User: The target is a bacterial antibiotic biosynthesis monooxygenase, with this sequence: MIARIWRGRVHTEQAPEYVTYIERTGIAGYRETPGNLAAQMLIRDLGDGRTEVITLSWWESRESITAFAGDDIEQARYYPEDDEDLVDREATVTHYEVTTSSGAVPALPASGQQTEPSSAM

The starting minibinder is: QRSSRSYSYDELYDIARRLIPYIPSPAWRERLRKELETATERELRFMIFFIYQDNPRAFREVMEELRQQ

Predicted structure:
């Protein structure tokens, strides 16, 4: 099992709208992607007018991720030529092999879509 | 240094439309094509931002194509 952690930043004023939009598009897209096990969005106010956003996703294998994200999933992502009006050119993505697991991720009470949790024993 | 420029709705739509074929998942491509039908400018920006998250190569290829016009 692989954990994929994408980390980026948005303007704090836009963060609630961004999260709502990605819930219905990107998170829904993950749920429809073979080999995706779960996904969450996490946020943290940075205190400088930006909010850090994390897309955390859980995958059966690296092949499942390449089917979703393309072949080059592990490169460092600083691209100074990219237009920061459109993208976070300093965003990072990292992948971790999951070696130990306990519990299920709690469901959020408000928006209601649960991903398929691991069977707890 | 060209760190930022203003994009029109039509430019954002064209960028987003050109990015969708680079998404390997057919189900996700269909979902995003439907989102385009009613997308606001802000939603187009979010879509571009999110696709870049998972496929920055596609973003750079599309932007390079547009610069050559």

Where does it sit?

Advisor: Its helices lie across a target surface made of helical residues such as Tyr18, Tyr21, Arg24 and Phe68, strands bearing Arg4, Trp6 and Thr55, and an acidic stretch around Asp82 and Asp85. All structures and binding outcomes here are computer predictions, not measurements. Each round tests a change against the baseline, the best design so far.

User: What happens if the binder's Glu43, in helix 3, goes to Lys?

Advisor: The change is predicted to weaken binding. Glu43 rests against the target's Tyr21 and forms a salt bridge with its Arg24. Lysine loses both and puts a positive charge near that arginine, a likely source of repulsion. Glu43 stays.

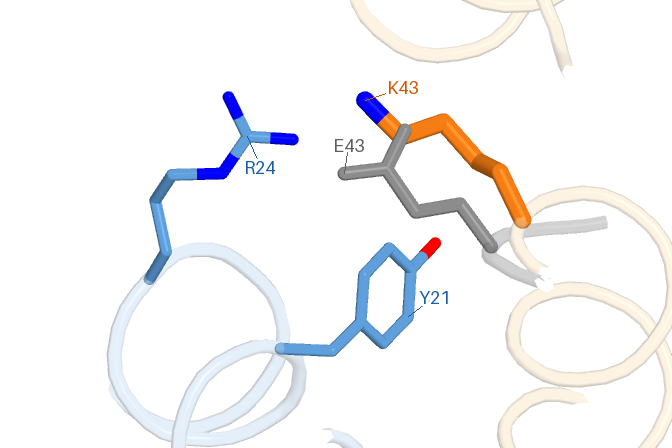
Glu43 to Lys near the target's Tyr21 and Arg24, with the old side chain gray, the new one orange and target residues blue. In every panel, a dashed line is a polar contact in that particular model; the text goes by what most predictions agree on, which may be fewer bonds.

User: And Gln53 to Gly, farther along that helix?

Advisor: Predicted affinity is higher, and Gly53 enters the baseline. Glutamine lies against the target's Trp6 and hydrogen bonds to its Tyr30 and Thr55, whereas glycine only grazes Trp6 and Val93. The binder's Phe50, however, gains a backbone hydrogen bond to Trp6 and contact with Thr55. Removing the side chain may let the helix settle against the strands.

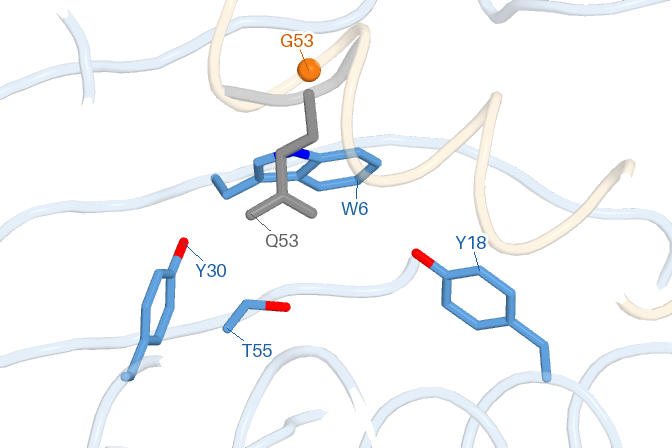
Gln53 to Gly, with the target's Trp6, Tyr18, Tyr30 and Thr55.

User: How about Trp28 to Phe in the binder's helix 2?

Advisor: Predicted binding is essentially unchanged, so Trp28 stays. Both side chains cover the target's Gly26 and Gly29, and phenylalanine trades contact with its Tyr30 for Phe68. Glycines leave a shallow surface on a helix, which either flat ring seems able to occupy.

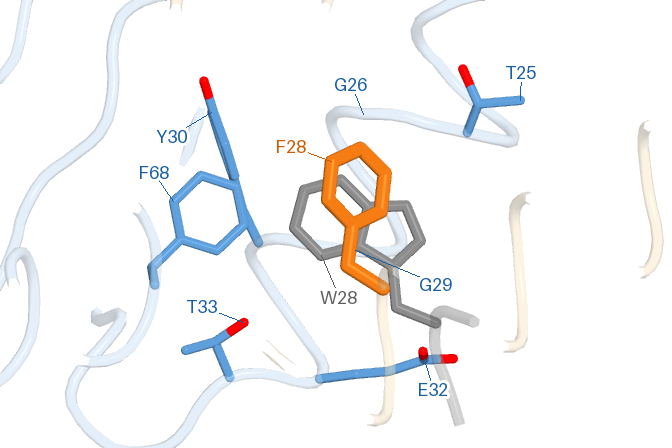
Trp28 to Phe, with target residues including Gly26, Gly29, Tyr30 and Phe68.

User: What does Phe46 to Leu do in helix 3?

Advisor: This design is predicted to bind much worse. Phe46 nestles among the target's Gln14, Glu17, Tyr18 and Tyr21. Leucine no longer reaches Gln14, and the binder's Arg45 loses its salt bridge to the target's Asp85. A broad aromatic ring probably fits this tyrosine-lined patch better than a smaller, branched group. The baseline keeps Phe46.

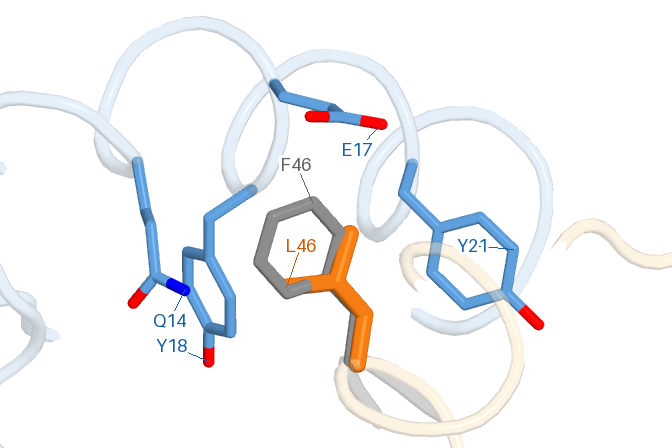
Phe46 to Leu among the target's Gln14, Glu17, Tyr18 and Tyr21.

User: Suppose Tyr7, in the binder's opening loop, goes to Phe?

Advisor: Predicted affinity hardly moves. Without the hydroxyl, the hydrogen bond to the target's Asp83 disappears, and the ring contacts its Asp85 and Leu86 instead of Asp83 and Leu86. That hydrogen bond appears dispensable, but with no gain, Tyr7 remains.

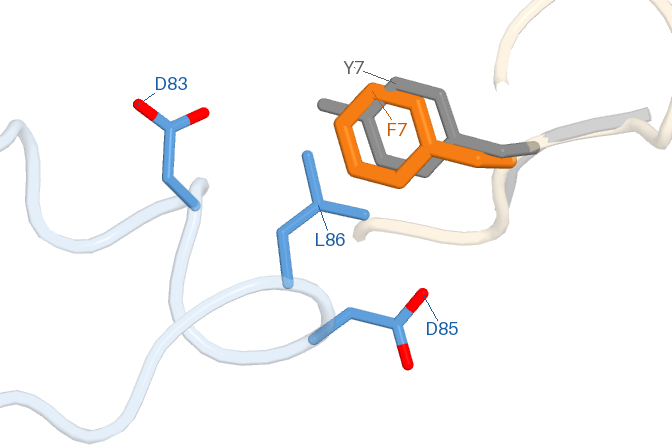
Tyr7 to Phe beside the target's Asp83, Asp85 and Leu86.

User: What about Tyr52 to Val, back in helix 3?

Advisor: Predicted affinity is lower, and the change is dropped. Tyr52 touches the target's Val87 and Asp82, hydrogen bonding to the latter. Valine keeps Val87 and picks up the target's Tyr78, but loses Asp82. Its shorter reach, missing hydroxyl and poorer fit to helical geometry could all contribute.

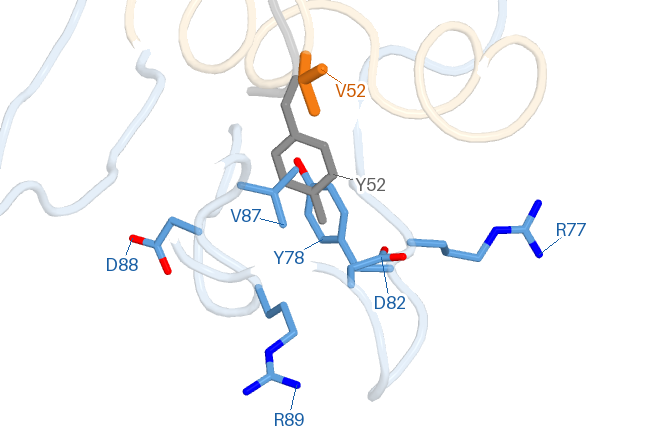
Tyr52 to Val, with target residues including Tyr78, Asp82 and Val87.

User: How does Arg31 to Asn fare in helix 2?

Advisor: It is predicted to bind about equally well. Arginine contacts the target's Ala28 and pairs with its Glu32, while asparagine hydrogen bonds to the backbone of the target's Arg24. The new bond may compensate, or the salt bridge may contribute little. Arg31 is retained.

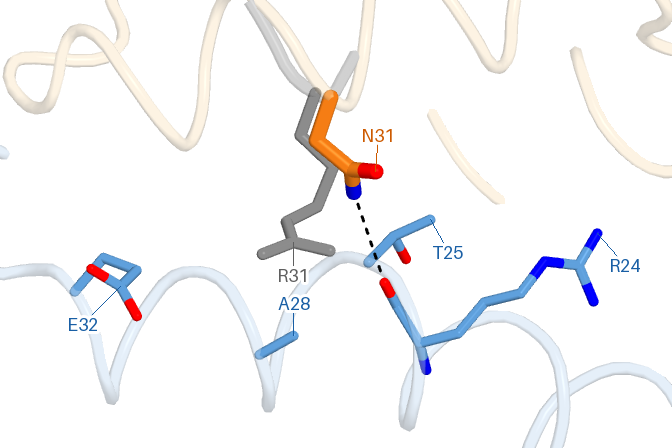
Arg31 to Asn near the target's Arg24, Thr25, Ala28 and Glu32.

User: Returning to the binder's Glu43, what if it goes to Val?

Advisor: That is predicted to weaken binding sharply. Valine still touches the target's Tyr21 but cannot form the salt bridge to its Arg24, and the binder's Phe46 and Phe50 also lose contacts. With lysine, this suggests that the negative charge matters, although valine's branching may also strain the helix. Glu43 holds its place.

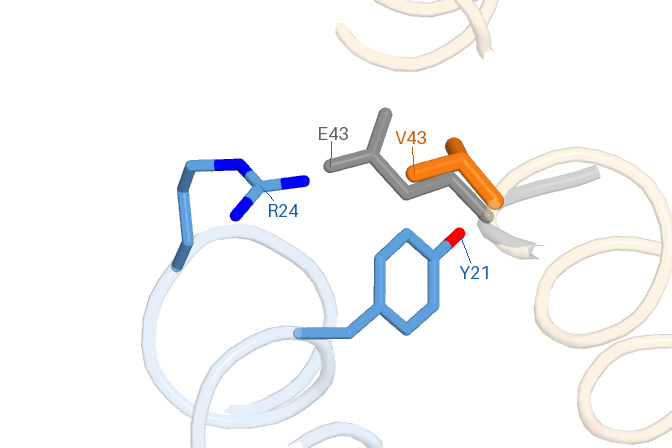
Glu43 to Val beside the target's Tyr21 and Arg24.

User: And Asn55 to Ser, in the loop after helix 3?

Advisor: The serine version is predicted to bind worse, so Asn55 stays. Either residue only brushes the target's Ala69, so the local contacts don't explain the result. Elsewhere the binder's Tyr52 loses its hold on the target's Asp82, which may reflect a shift in position.

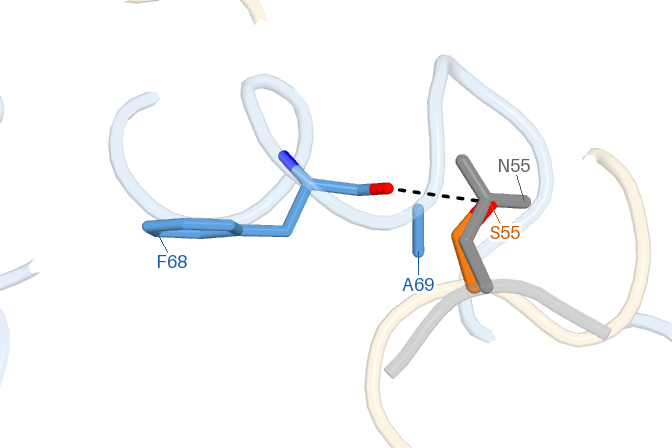
Asn55 to Ser near the target's Phe68 and Ala69.

User: What comes of the binder's Gly53 to Arg?

Advisor: Predicted affinity falls. Where glycine makes scant contact, arginine lies along the target's Trp6 and Arg7 and hydrogen bonds to both, as well as to its Tyr18. Yet the binder's Phe50 loses its backbone bond to Trp6 and its contacts with the target's Tyr30 and Thr55. As with glutamine, a long side chain seems to make its own bonds at Phe50's expense. Gly53 carries on.

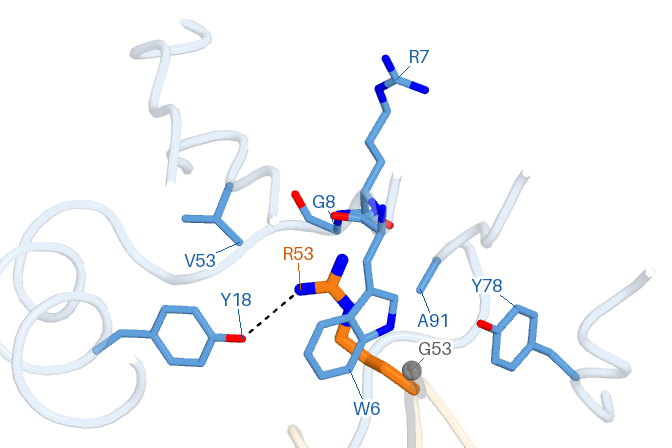
Gly53 to Arg, with target residues including Trp6, Arg7 and Tyr18.

User: What about Phe50 itself, changed to Ile?

Advisor: Isoleucine is predicted to weaken binding. Phe50 spans the target's Trp6, Ile22, Gly26, Tyr30 and Thr55. Isoleucine keeps only Ile22 of these and otherwise leans toward the target's Tyr18 and Tyr21. It is hydrophobic too, but apparently too short to bridge the helix and strands. Phe50 remains.

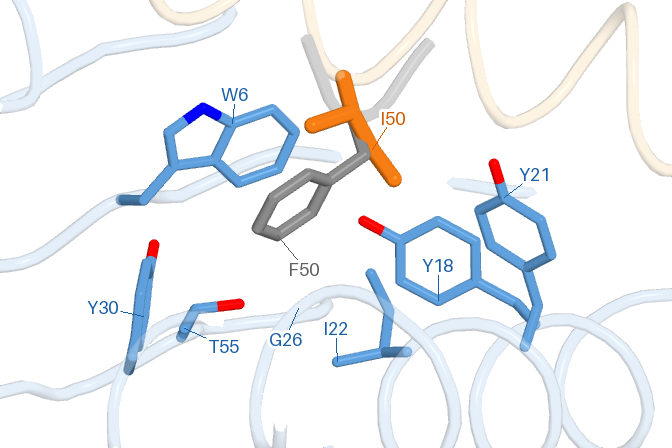
Phe50 to Ile, with target residues including Trp6, Tyr18, Ile22 and Tyr30.

User: How does the binder's Trp28 to Tyr compare?

Advisor: It is predicted to bind better, and Tyr28 joins Gly53 in the baseline. The ring covers the target's Gly26 and Gly29 and exchanges its Tyr30 for Phe68, while the binder's Glu35 gains contact with the target's Arg24. Phenylalanine has the same ring contacts without the benefit. That points to the hydroxyl, perhaps as a polar edge facing water, but it has no evident bonding partner and the contacts leave the gain unexplained.

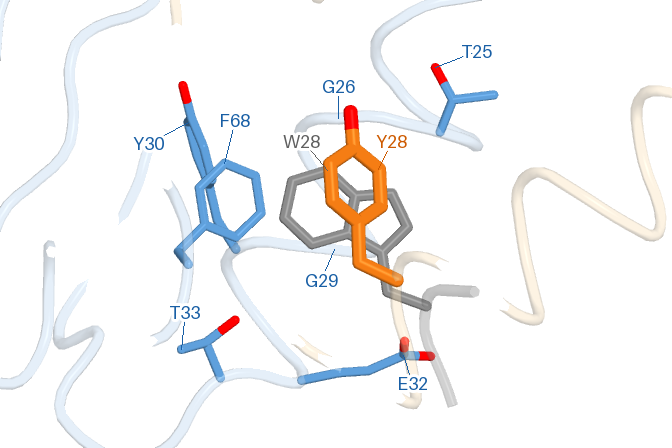
Trp28 to Tyr, with target residues including Gly26, Gly29, Tyr30 and Phe68.

User: And Ser3 to Pro, near the binder's N-terminus?

Advisor: There is no real difference in predicted binding. Serine has no consistent partner, while proline touches the target's Asp85. An added contact on this outlying loop seems to be worth little, and Ser3 stays.

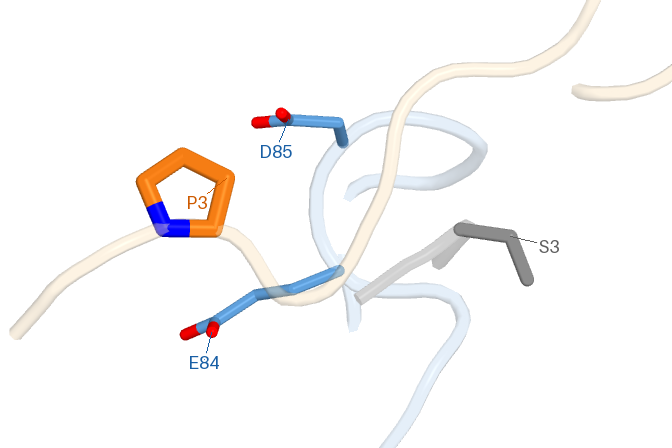
Ser3 to Pro near the target's Glu84 and Asp85, with the old binder overlaid on the new pose.

User: What happens with Glu35 to Gly in helix 2?

Advisor: Predicted affinity stays about level, and Glu35 is kept. Glutamate lies against the target's Arg24 and Thr25, forming a salt bridge with the arginine. Glycine gives these up and makes a backbone hydrogen bond to the target's Tyr21. Arg24's pairing with the binder's Glu35 thus looks less important than its pairing with Glu43.

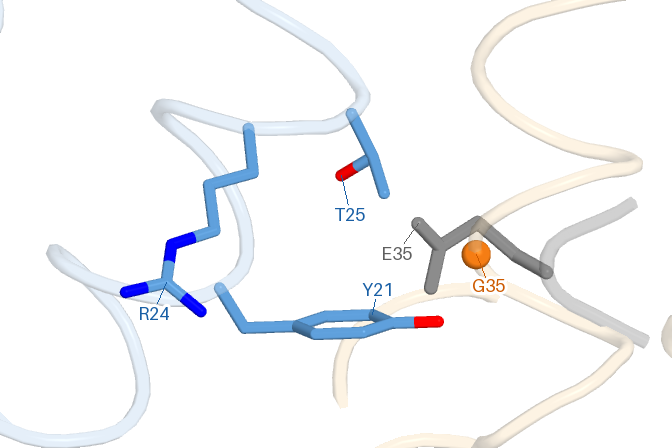
Glu35 to Gly beside the target's Tyr21, Arg24 and Thr25.

User: What if the binder's Asn55 goes to Gln?

Advisor: Glutamine is predicted to strengthen binding and is carried forward. Asparagine merely skims the target's Ala69, whereas glutamine settles against it and hydrogen bonds to the backbone of its Phe68. The extra carbon plausibly supplies reach that asparagine and serine lack. Nearby, the binder's Gly53 gains a backbone hydrogen bond to the target's Arg4, and Tyr52 gains contact with the target's Ala76.

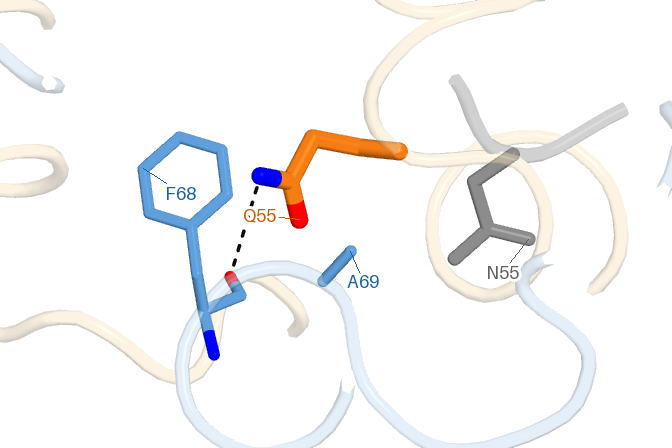
Asn55 to Gln beside the target's Phe68 and Ala69.

User: And Pro56 to Asp, at the start of helix 4?

Advisor: Predicted affinity is far lower, so Pro56 stays. Proline sits against the target's nonpolar Ile73 and Ala76. Aspartate loses those contacts and, despite a new backbone hydrogen bond to the target's Ala69, brings a negative charge close to its Asp72. Repulsion, lost hydrophobic contact and the loss of proline's rigidity may all play a part.

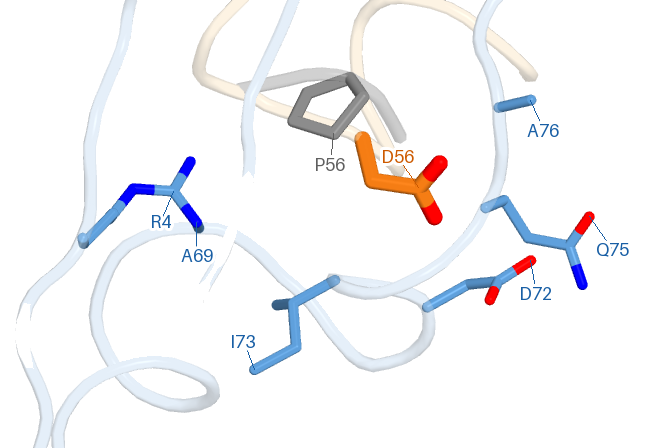
Pro56 to Asp, with target residues including Ala69, Asp72, Ile73 and Ala76.

User: Which design is best overall?

Advisor: The one combining Gln53 to Gly, Trp28 to Tyr and Asn55 to Gln. It is predicted to bind far better than the starting design, with a confidently modelled interface.

Its sequence is: QRSSRSYSYDELYDIARRLIPYIPSPAYRERLRKELETATERELRFMIFFIYGDQPRAFREVMEELRQQ

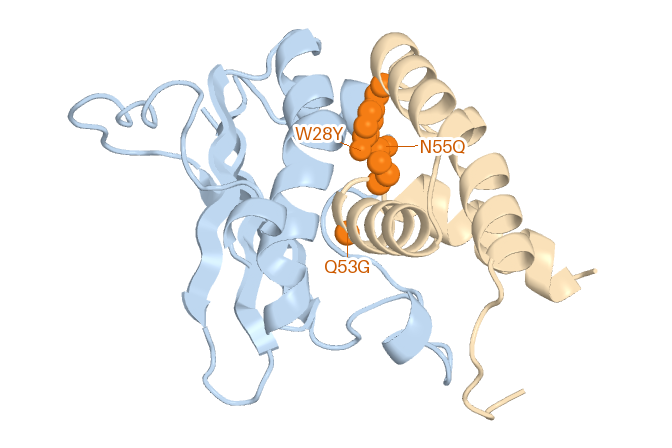
The final complex, with the target pale blue, the binder pale orange and side chains that differ from the start as orange spheres.

User: So what does this target want from a binder?

Advisor: The predictions favor an aromatic face on helix 3: Phe46 against the target's Tyr18 and Tyr21, Phe50 reaching from its Ile22 to Trp6, and Tyr52 beside its Val87. The binder's Phe49 also makes broad contact, though it is untested. Position 43 favors glutamate opposite the target's Arg24, and position 53 favors glycine against the strands.

Around that core, they favor binder Tyr28 over the target's Gly26 and Phe68, Gln55 reaching the backbone of that Phe68, and Pro56 against the target's Ile73 and Ala76. Binder positions 3, 7, 31 and 35 tolerate the changes tried.

They argue against swapping the helix 3 aromatics for smaller aliphatic residues, removing the acid at 43, shortening the side chain at 55, or placing like charges near the target's Arg24 or Asp72. They also disfavor long side chains at 53, even ones that add hydrogen bonds.